The target is Hypoxic response protein 1 from Eubacteriales: MAYVSEVMNTRVVSVPSHEQVTKAAQLMSEHNIGSIPVVDNGQIKGMLTDRDIVLRCVAEGKDPTHVKVGDIMTTGTVYITPHQSVDDAVRMMSYEQIRRLPVVEDGKLAGIISLADLARMRDHTEVAQAICEISKP

The starting binder is a nanobody: QVQLVESGGGLVQAGGSLRLSCAASGYTFSFLKMGWYRQAPGKERELVAGIRNSGTFKYYADSVKGRFTISRDNAKNTVYLQMNSLKPEDTAVYYCAATHDSYRRERYWGQGTQVTVSS

Computed backbone of the complex, before any changes:
């Protein structure tokens, strides 16, 4: 059984909370990701998703060049530790209905684990089951 | 808005049991994904156990698997956490959380209930 520390990506694209939403959206496009950890001085503050941008900026008629990431990010998100199992990470992603899970230790972002990365390393059945649970209402 | 009230915390000896309850109001309970989180002093709030709307999918953190059981009673609008074989490291404030099934998936928190496990 593998641990999160063994499979997580330690080179994580992140943004500070004071950054403009436009920059975060550009990073999402450049890296083909739908969520970015928000990190100030190494401390995880939340996650910004493309859904957050649509619902809390664009849908509200706000200008993304004048809105800061910290103003619209999702707080109170779940994190996993490097010492937890990959099976726990998959179950947590299924429960939370998320595809990317920040790995945090002592408040600091240590990495990120994703279903896409796990699909290369695990039984396709487990990953398929997680995708089904994530897609449910 | 969704309102959550926890109860059942307290002081217990290691090896003992407690049952936490969380009563939900302000939204149709069967559309709420319910969870229990805990936060010890100086540590991050962590997801301990979760239960989906239907009750068919349950999550347990590795640290509590086999010792804690989450359940829900939709008739009473209540989620429970049965905590057995308690250890001093289980000491924390336990928070009930609800995520409703809307497009935004917003999360709501209770005020927390203290659980203290003495050796």

Numbering runs sequentially along each chain, not by an antibody scheme. The target site includes a helix bearing Asp88, Arg91, Tyr95 and Glu96, a loop around Gly76, and Arg56 and Glu133 on other helices. All structures and outcomes here are computed rather than measured, and real binding may differ. Each candidate is made from the best design so far, called the template.

Problem: What is the expected effect on binding of mutating tyrosine 103 to lysine and arginine 107 to methionine, both in the binder's CDR3 loop?

Solution: The pair is expected to enhance binding. Position 103 stops packing against target Leu55, and position 107 trades a salt bridge to target Glu96 and a hydrogen bond to Gly76 for packing on Gly76. Binder Arg105 gains a backbone bond to target Thr75. Neither mutation can be credited alone, and both enter the template.

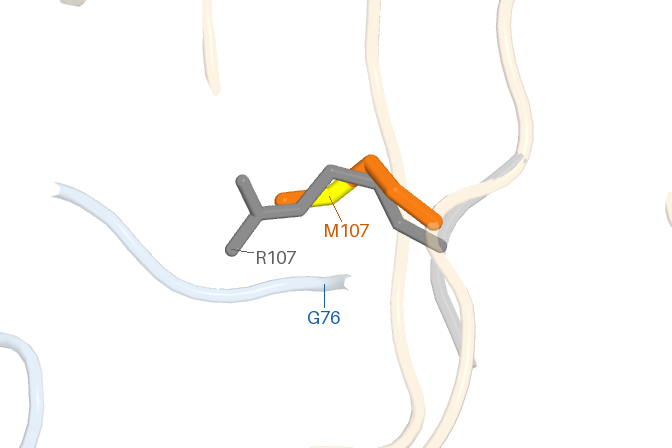
Arginine 107 to methionine beside target Gly76, with the old side chain gray, the new one orange and the target blue. These views use one predicted model apiece and draw its polar contacts as dashes; the text counts only contacts that most of the models share.

Problem: What happens to affinity when serine 102 to valine and arginine 104 to serine are introduced into CDR3?

Solution: Predicted affinity holds about steady, so the template stays. Position 104 loses its salt bridge to target Glu96, while Val102 only grazes target Arg51 and Leu55. New contacts from binder Tyr37 and Arg105 may compensate.

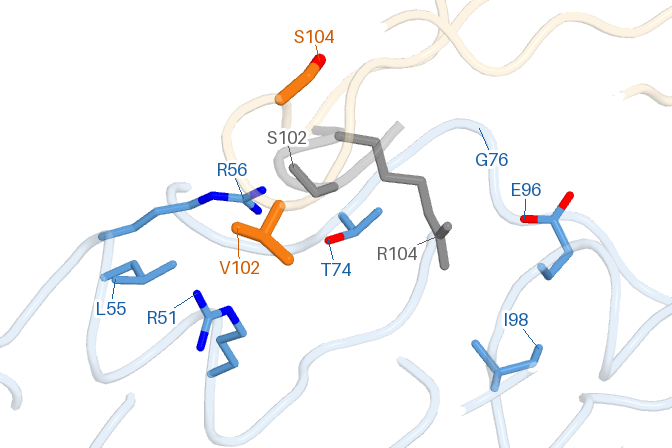
Serine 102 to valine and arginine 104 to serine, with target Leu55, Arg56 and Glu96.

Problem: Is the effect on affinity of glutamate 106 to tyrosine, in CDR3, positive, negative or null?

Solution: Positive, by prediction, and this candidate becomes the template. Either side chain merely brushes target Thr75 and Gly76, but binder Arg105 gains contacts with target Ile72 and Met73. The benefit may therefore come indirectly, through how the loop sits.

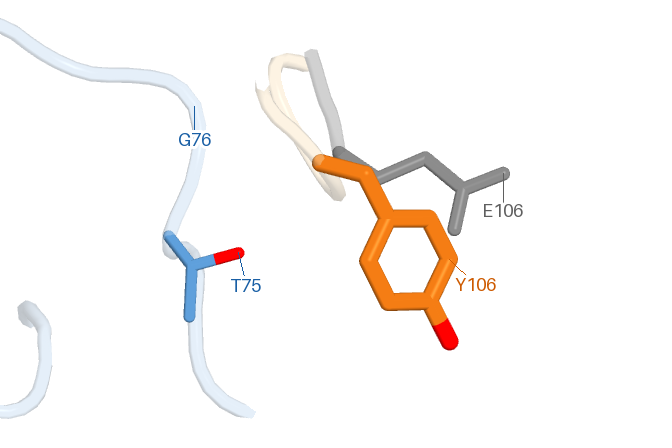
Glutamate 106 to tyrosine beside target Thr75 and Gly76.

Problem: Does arginine 105 to glycine, in CDR3, enhance binding?

Solution: No, it greatly reduces predicted binding. The arginine lies against target Arg56 and Ile72 and hydrogen-bonds to the target backbone at Asp71, Met73 and Thr75. Glycine makes only glancing contact and probably loosens the loop.

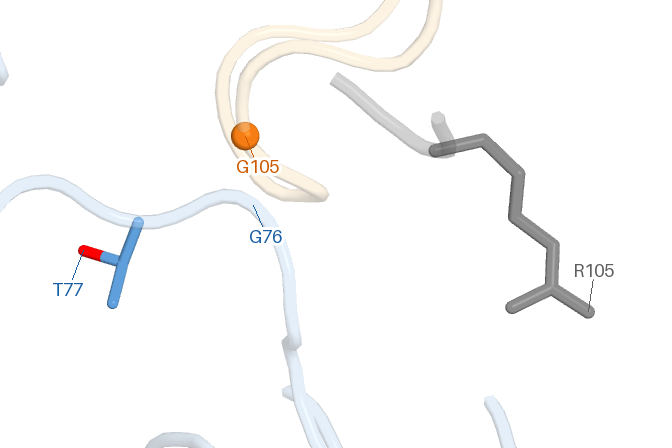
Arginine 105 to glycine near target Gly76 and Thr77.

Problem: Does the candidate with glycine 50 to threonine, in CDR2, bind less well than the template?

Solution: Yes, it is predicted to bind far less well. The glycine just reaches target Tyr95, and with threonine the binder cannot be placed reliably. There may be no room for a branched side chain.

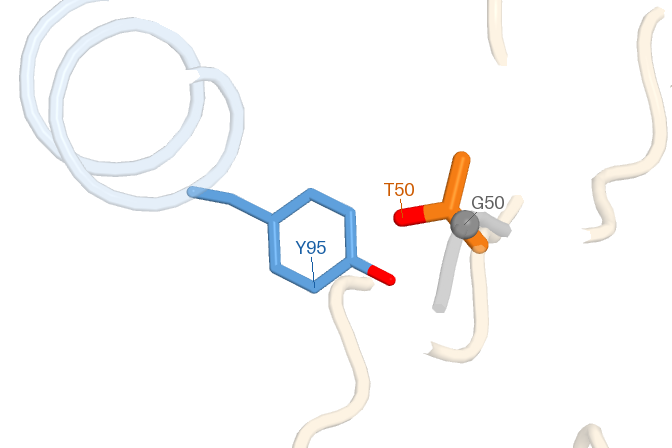
Glycine 50 to threonine beside target Tyr95.

Problem: How is arginine 105 to tyrosine expected to affect binding?

Solution: It is expected to diminish binding greatly. The binder shifts, and tyrosine rests against target Arg51, Leu55, Arg56 and Thr74 without arginine's bonds to Asp71, Met73 and Thr75. Bulk apparently cannot replace those hydrogen bonds.

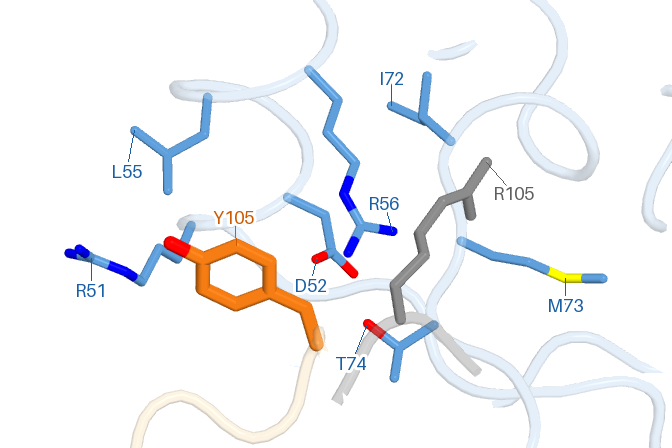
Arginine 105 to tyrosine among target Leu55, Arg56, Ile72 and Met73.

Problem: What happens to affinity with glycine 35 to glutamate in CDR1 and tyrosine 59 to leucine in CDR2?

Solution: Predicted affinity falls sharply. Glu35 hydrogen-bonds to target Tyr95, but the binder moves. Leu59 keeps only the contact with target Tyr95, losing tyrosine's bond to Asp88 and its packing across Asp88, Arg91 and Met92. Either mutation could be responsible.

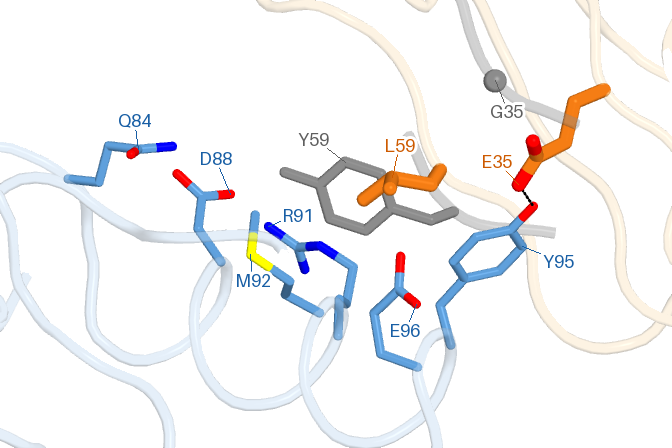
Glycine 35 to glutamate and tyrosine 59 to leucine, with target Asp88, Arg91, Met92 and Tyr95.

Problem: Is the combined effect of arginine 105 to glycine and tyrosine 106 to histidine positive, negative or null?

Solution: The predicted effect is strongly negative. Gly105 again forfeits the bonds to the target backbone, and His106 finds no lasting contact. Glycine alone already costs heavily, so histidine offers no evident rescue.

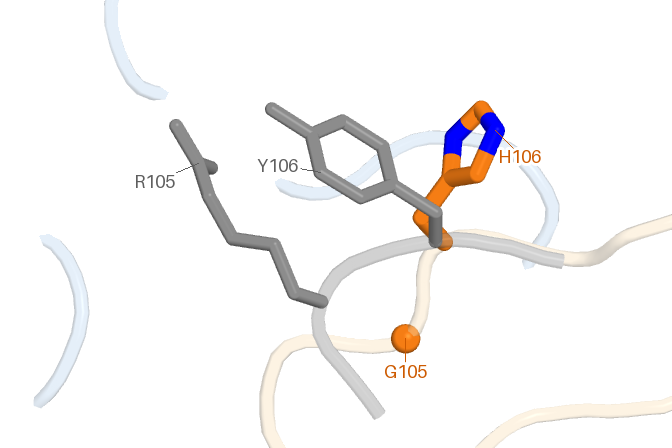
Arginine 105 to glycine and tyrosine 106 to histidine in the binder.

Problem: Do arginine 52 to serine and tyrosine 59 to phenylalanine, both in CDR2, enhance binding?

Solution: No, predicted binding is much reduced, and no dependable binding arrangement emerges. In the template, Arg52 hydrogen-bonds to target Gln97 and pairs with Glu133. Serine lacks that reach and charge, while phenylalanine lacks the hydroxyl for bonding to target Asp88. Either loss may matter.

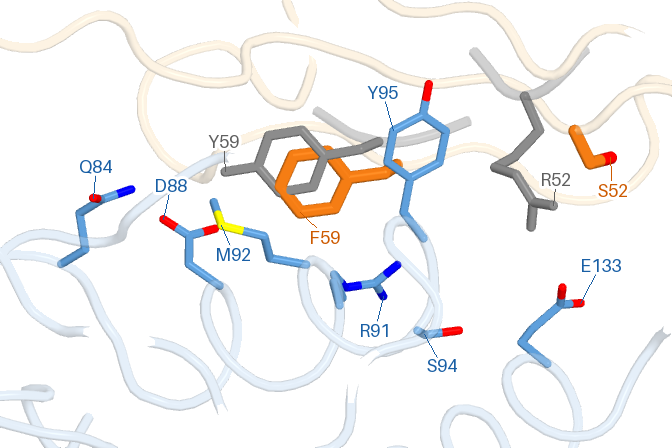
Arginine 52 to serine and tyrosine 59 to phenylalanine, with target Asp88, Tyr95 and Glu133.

Problem: Does the candidate with glycine 35 to glutamate and arginine 52 to histidine bind less well than the template?

Solution: Yes, far less well in the prediction. Its placement is too uncertain for contacts to explain why. Glutamate might crowd target Tyr95, and the shorter histidine might miss target Gln97 and Glu133.

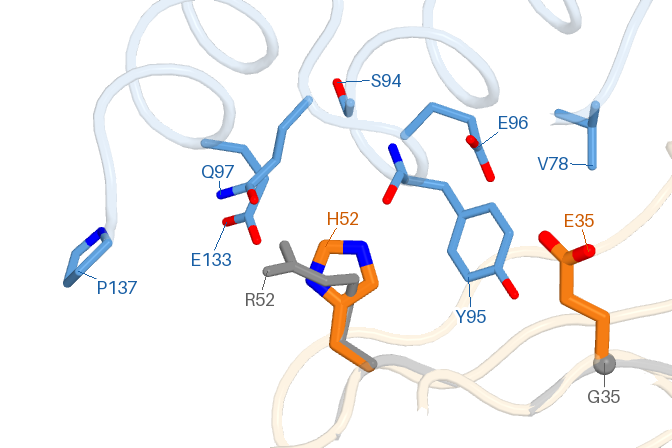
Glycine 35 to glutamate and arginine 52 to histidine, with target Tyr95, Gln97 and Glu133.

Problem: What effect is expected from phenylalanine 57 to arginine, in CDR2?

Solution: It is expected to enhance binding, and it joins the template. Phenylalanine packs against target Ser94, Tyr95 and Glu133. Arginine lies along target Tyr95 and Gln97 and forms a salt bridge with Glu133, so its positive tip plausibly suits this acidic neighbor better. Binder Ile51 and Arg52 also gain hydrogen bonds to target Tyr95.

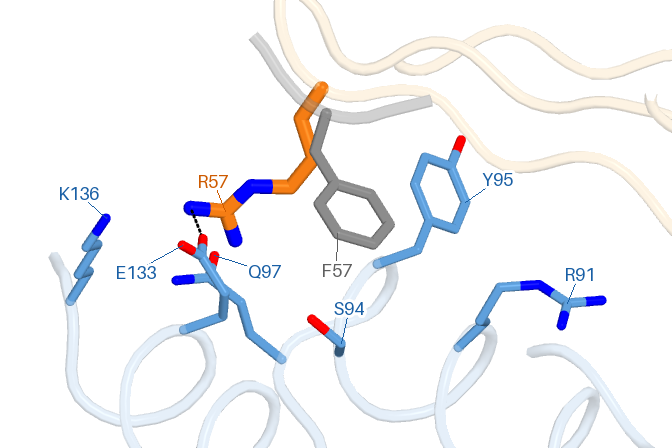
Phenylalanine 57 to arginine among target Tyr95, Gln97 and Glu133.

Problem: What happens to affinity when arginine 52 to histidine is introduced alone?

Solution: Computed affinity falls. Histidine preserves the packing and hydrogen bond at target Tyr95 but loses the bond to Gln97, which suggests that arginine's length matters.

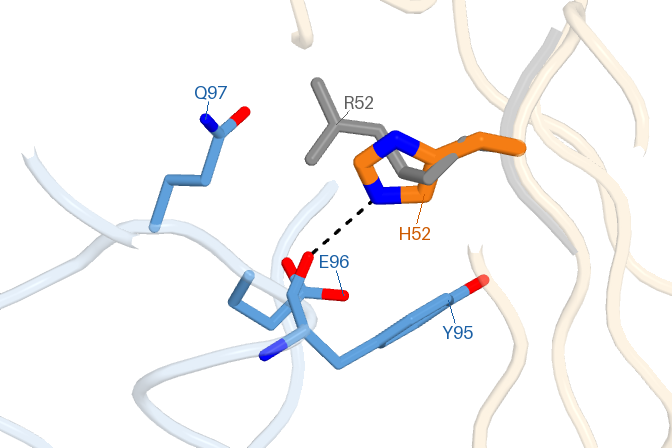
Arginine 52 to histidine beside target Tyr95, Glu96 and Gln97.

Problem: Is the effect of methionine 34 to valine, in CDR1, with arginine 57 to phenylalanine positive, negative or null?

Solution: Negative, as modelled. Val34 gains a backbone hydrogen bond to target Tyr95, but position 57 gives up its salt bridge to target Glu133. Undoing the earlier gain at 57 is the likely cause, though valine's own effect is unknown.

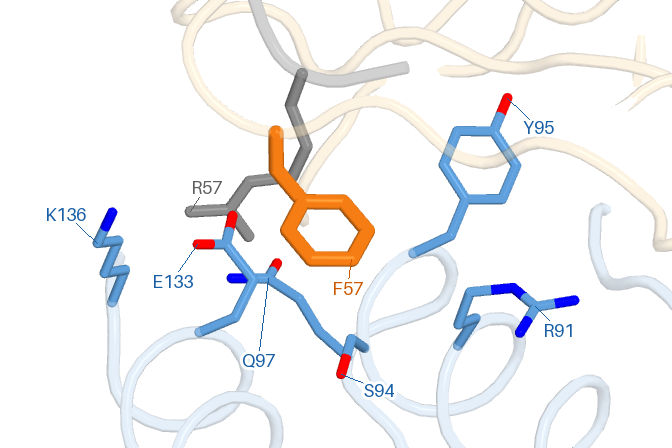
Arginine 57 to phenylalanine among target Ser94, Tyr95 and Glu133.

Problem: Does tyrosine 106 to phenylalanine enhance binding?

Solution: No, predicted binding is essentially unaltered, and the template keeps tyrosine. Both rings only skim target Thr75 and Gly76, so the hydroxyl seems dispensable.

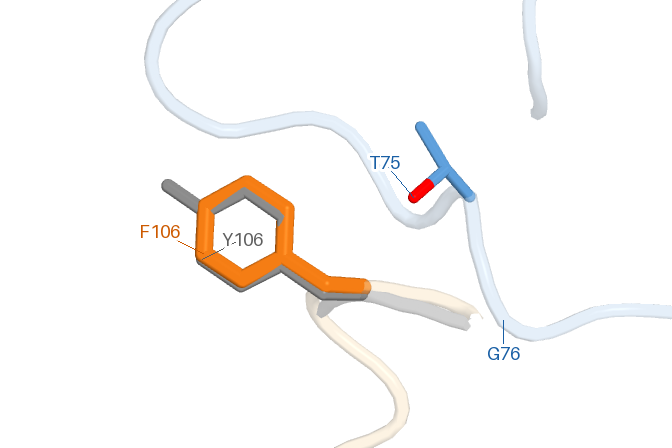
Tyrosine 106 to phenylalanine beside target Thr75 and Gly76.

Problem: Does the candidate with arginine 104 to histidine bind less well than the template?

Solution: Yes, it is predicted to bind far less well. Histidine retains a backbone bond to target Gly76 but loses the one to Thr75 and all contact with Glu96. Serine is tolerated here alongside Val102 in an earlier template, so arginine's value may depend on the surrounding loop.

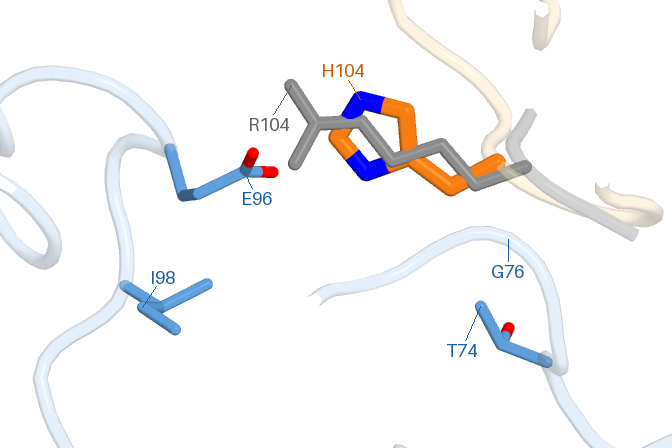
Arginine 104 to histidine near target Gly76 and Glu96.

Problem: What is the expected effect of arginine 105 to glycine now that the template carries Arg57?

Solution: It is again expected to diminish binding greatly, this time leaving no trustworthy placement. The template's Arg105 bonds to the target backbone at Gly70, Asp71, Met73 and Thr75, an anchor for which the CDR2 mutation apparently cannot substitute.

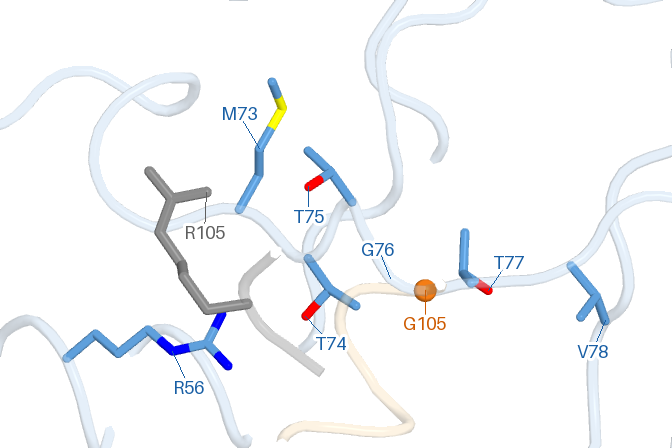
Arginine 105 to glycine near target Arg56, Met73 and Thr75.

The best design carries tyrosine 103 to lysine, arginine 107 to methionine, glutamate 106 to tyrosine and phenylalanine 57 to arginine. It is predicted to bind far better than the starting nanobody, with a confidently modelled interface.

Its sequence is: QVQLVESGGGLVQAGGSLRLSCAASGYTFSFLKMGWYRQAPGKERELVAGIRNSGTRKYYADSVKGRFTISRDNAKNTVYLQMNSLKPEDTAVYYCAATHDSKRRYMYWGQGTQVTVSS

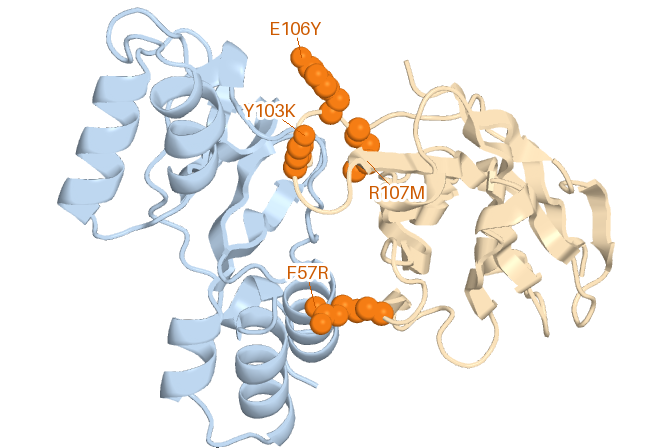
The final complex, with the target pale blue, the binder pale orange and the mutated side chains as orange spheres.

Against this target, the predictions favor a binder that surrounds target Tyr95 with CDR2 and holds the target backbone from Gly70 to Gly76 with CDR3. In CDR2, they favor long, positive side chains, with Arg52 reaching target Gln97 and Arg57 pairing with target Glu133. Binder Tyr59 spans the target helix and bonds to its Asp88, though it is never mutated alone.

In CDR3, they favor Arg105 for hydrogen bonds to the target backbone, despite the like charge of target Arg56 nearby, and Arg104 for pairing with target Glu96 in the final loop. Tyrosine and phenylalanine serve about equally at binder position 106, while Lys103 and Met107 are supported only as a pair.

The predictions argue against glycine or tyrosine at binder position 105, histidine at 52 or 104, and threonine in place of Gly50. Glutamate at 35 also looks unfavorable, although it appears only alongside other mutations.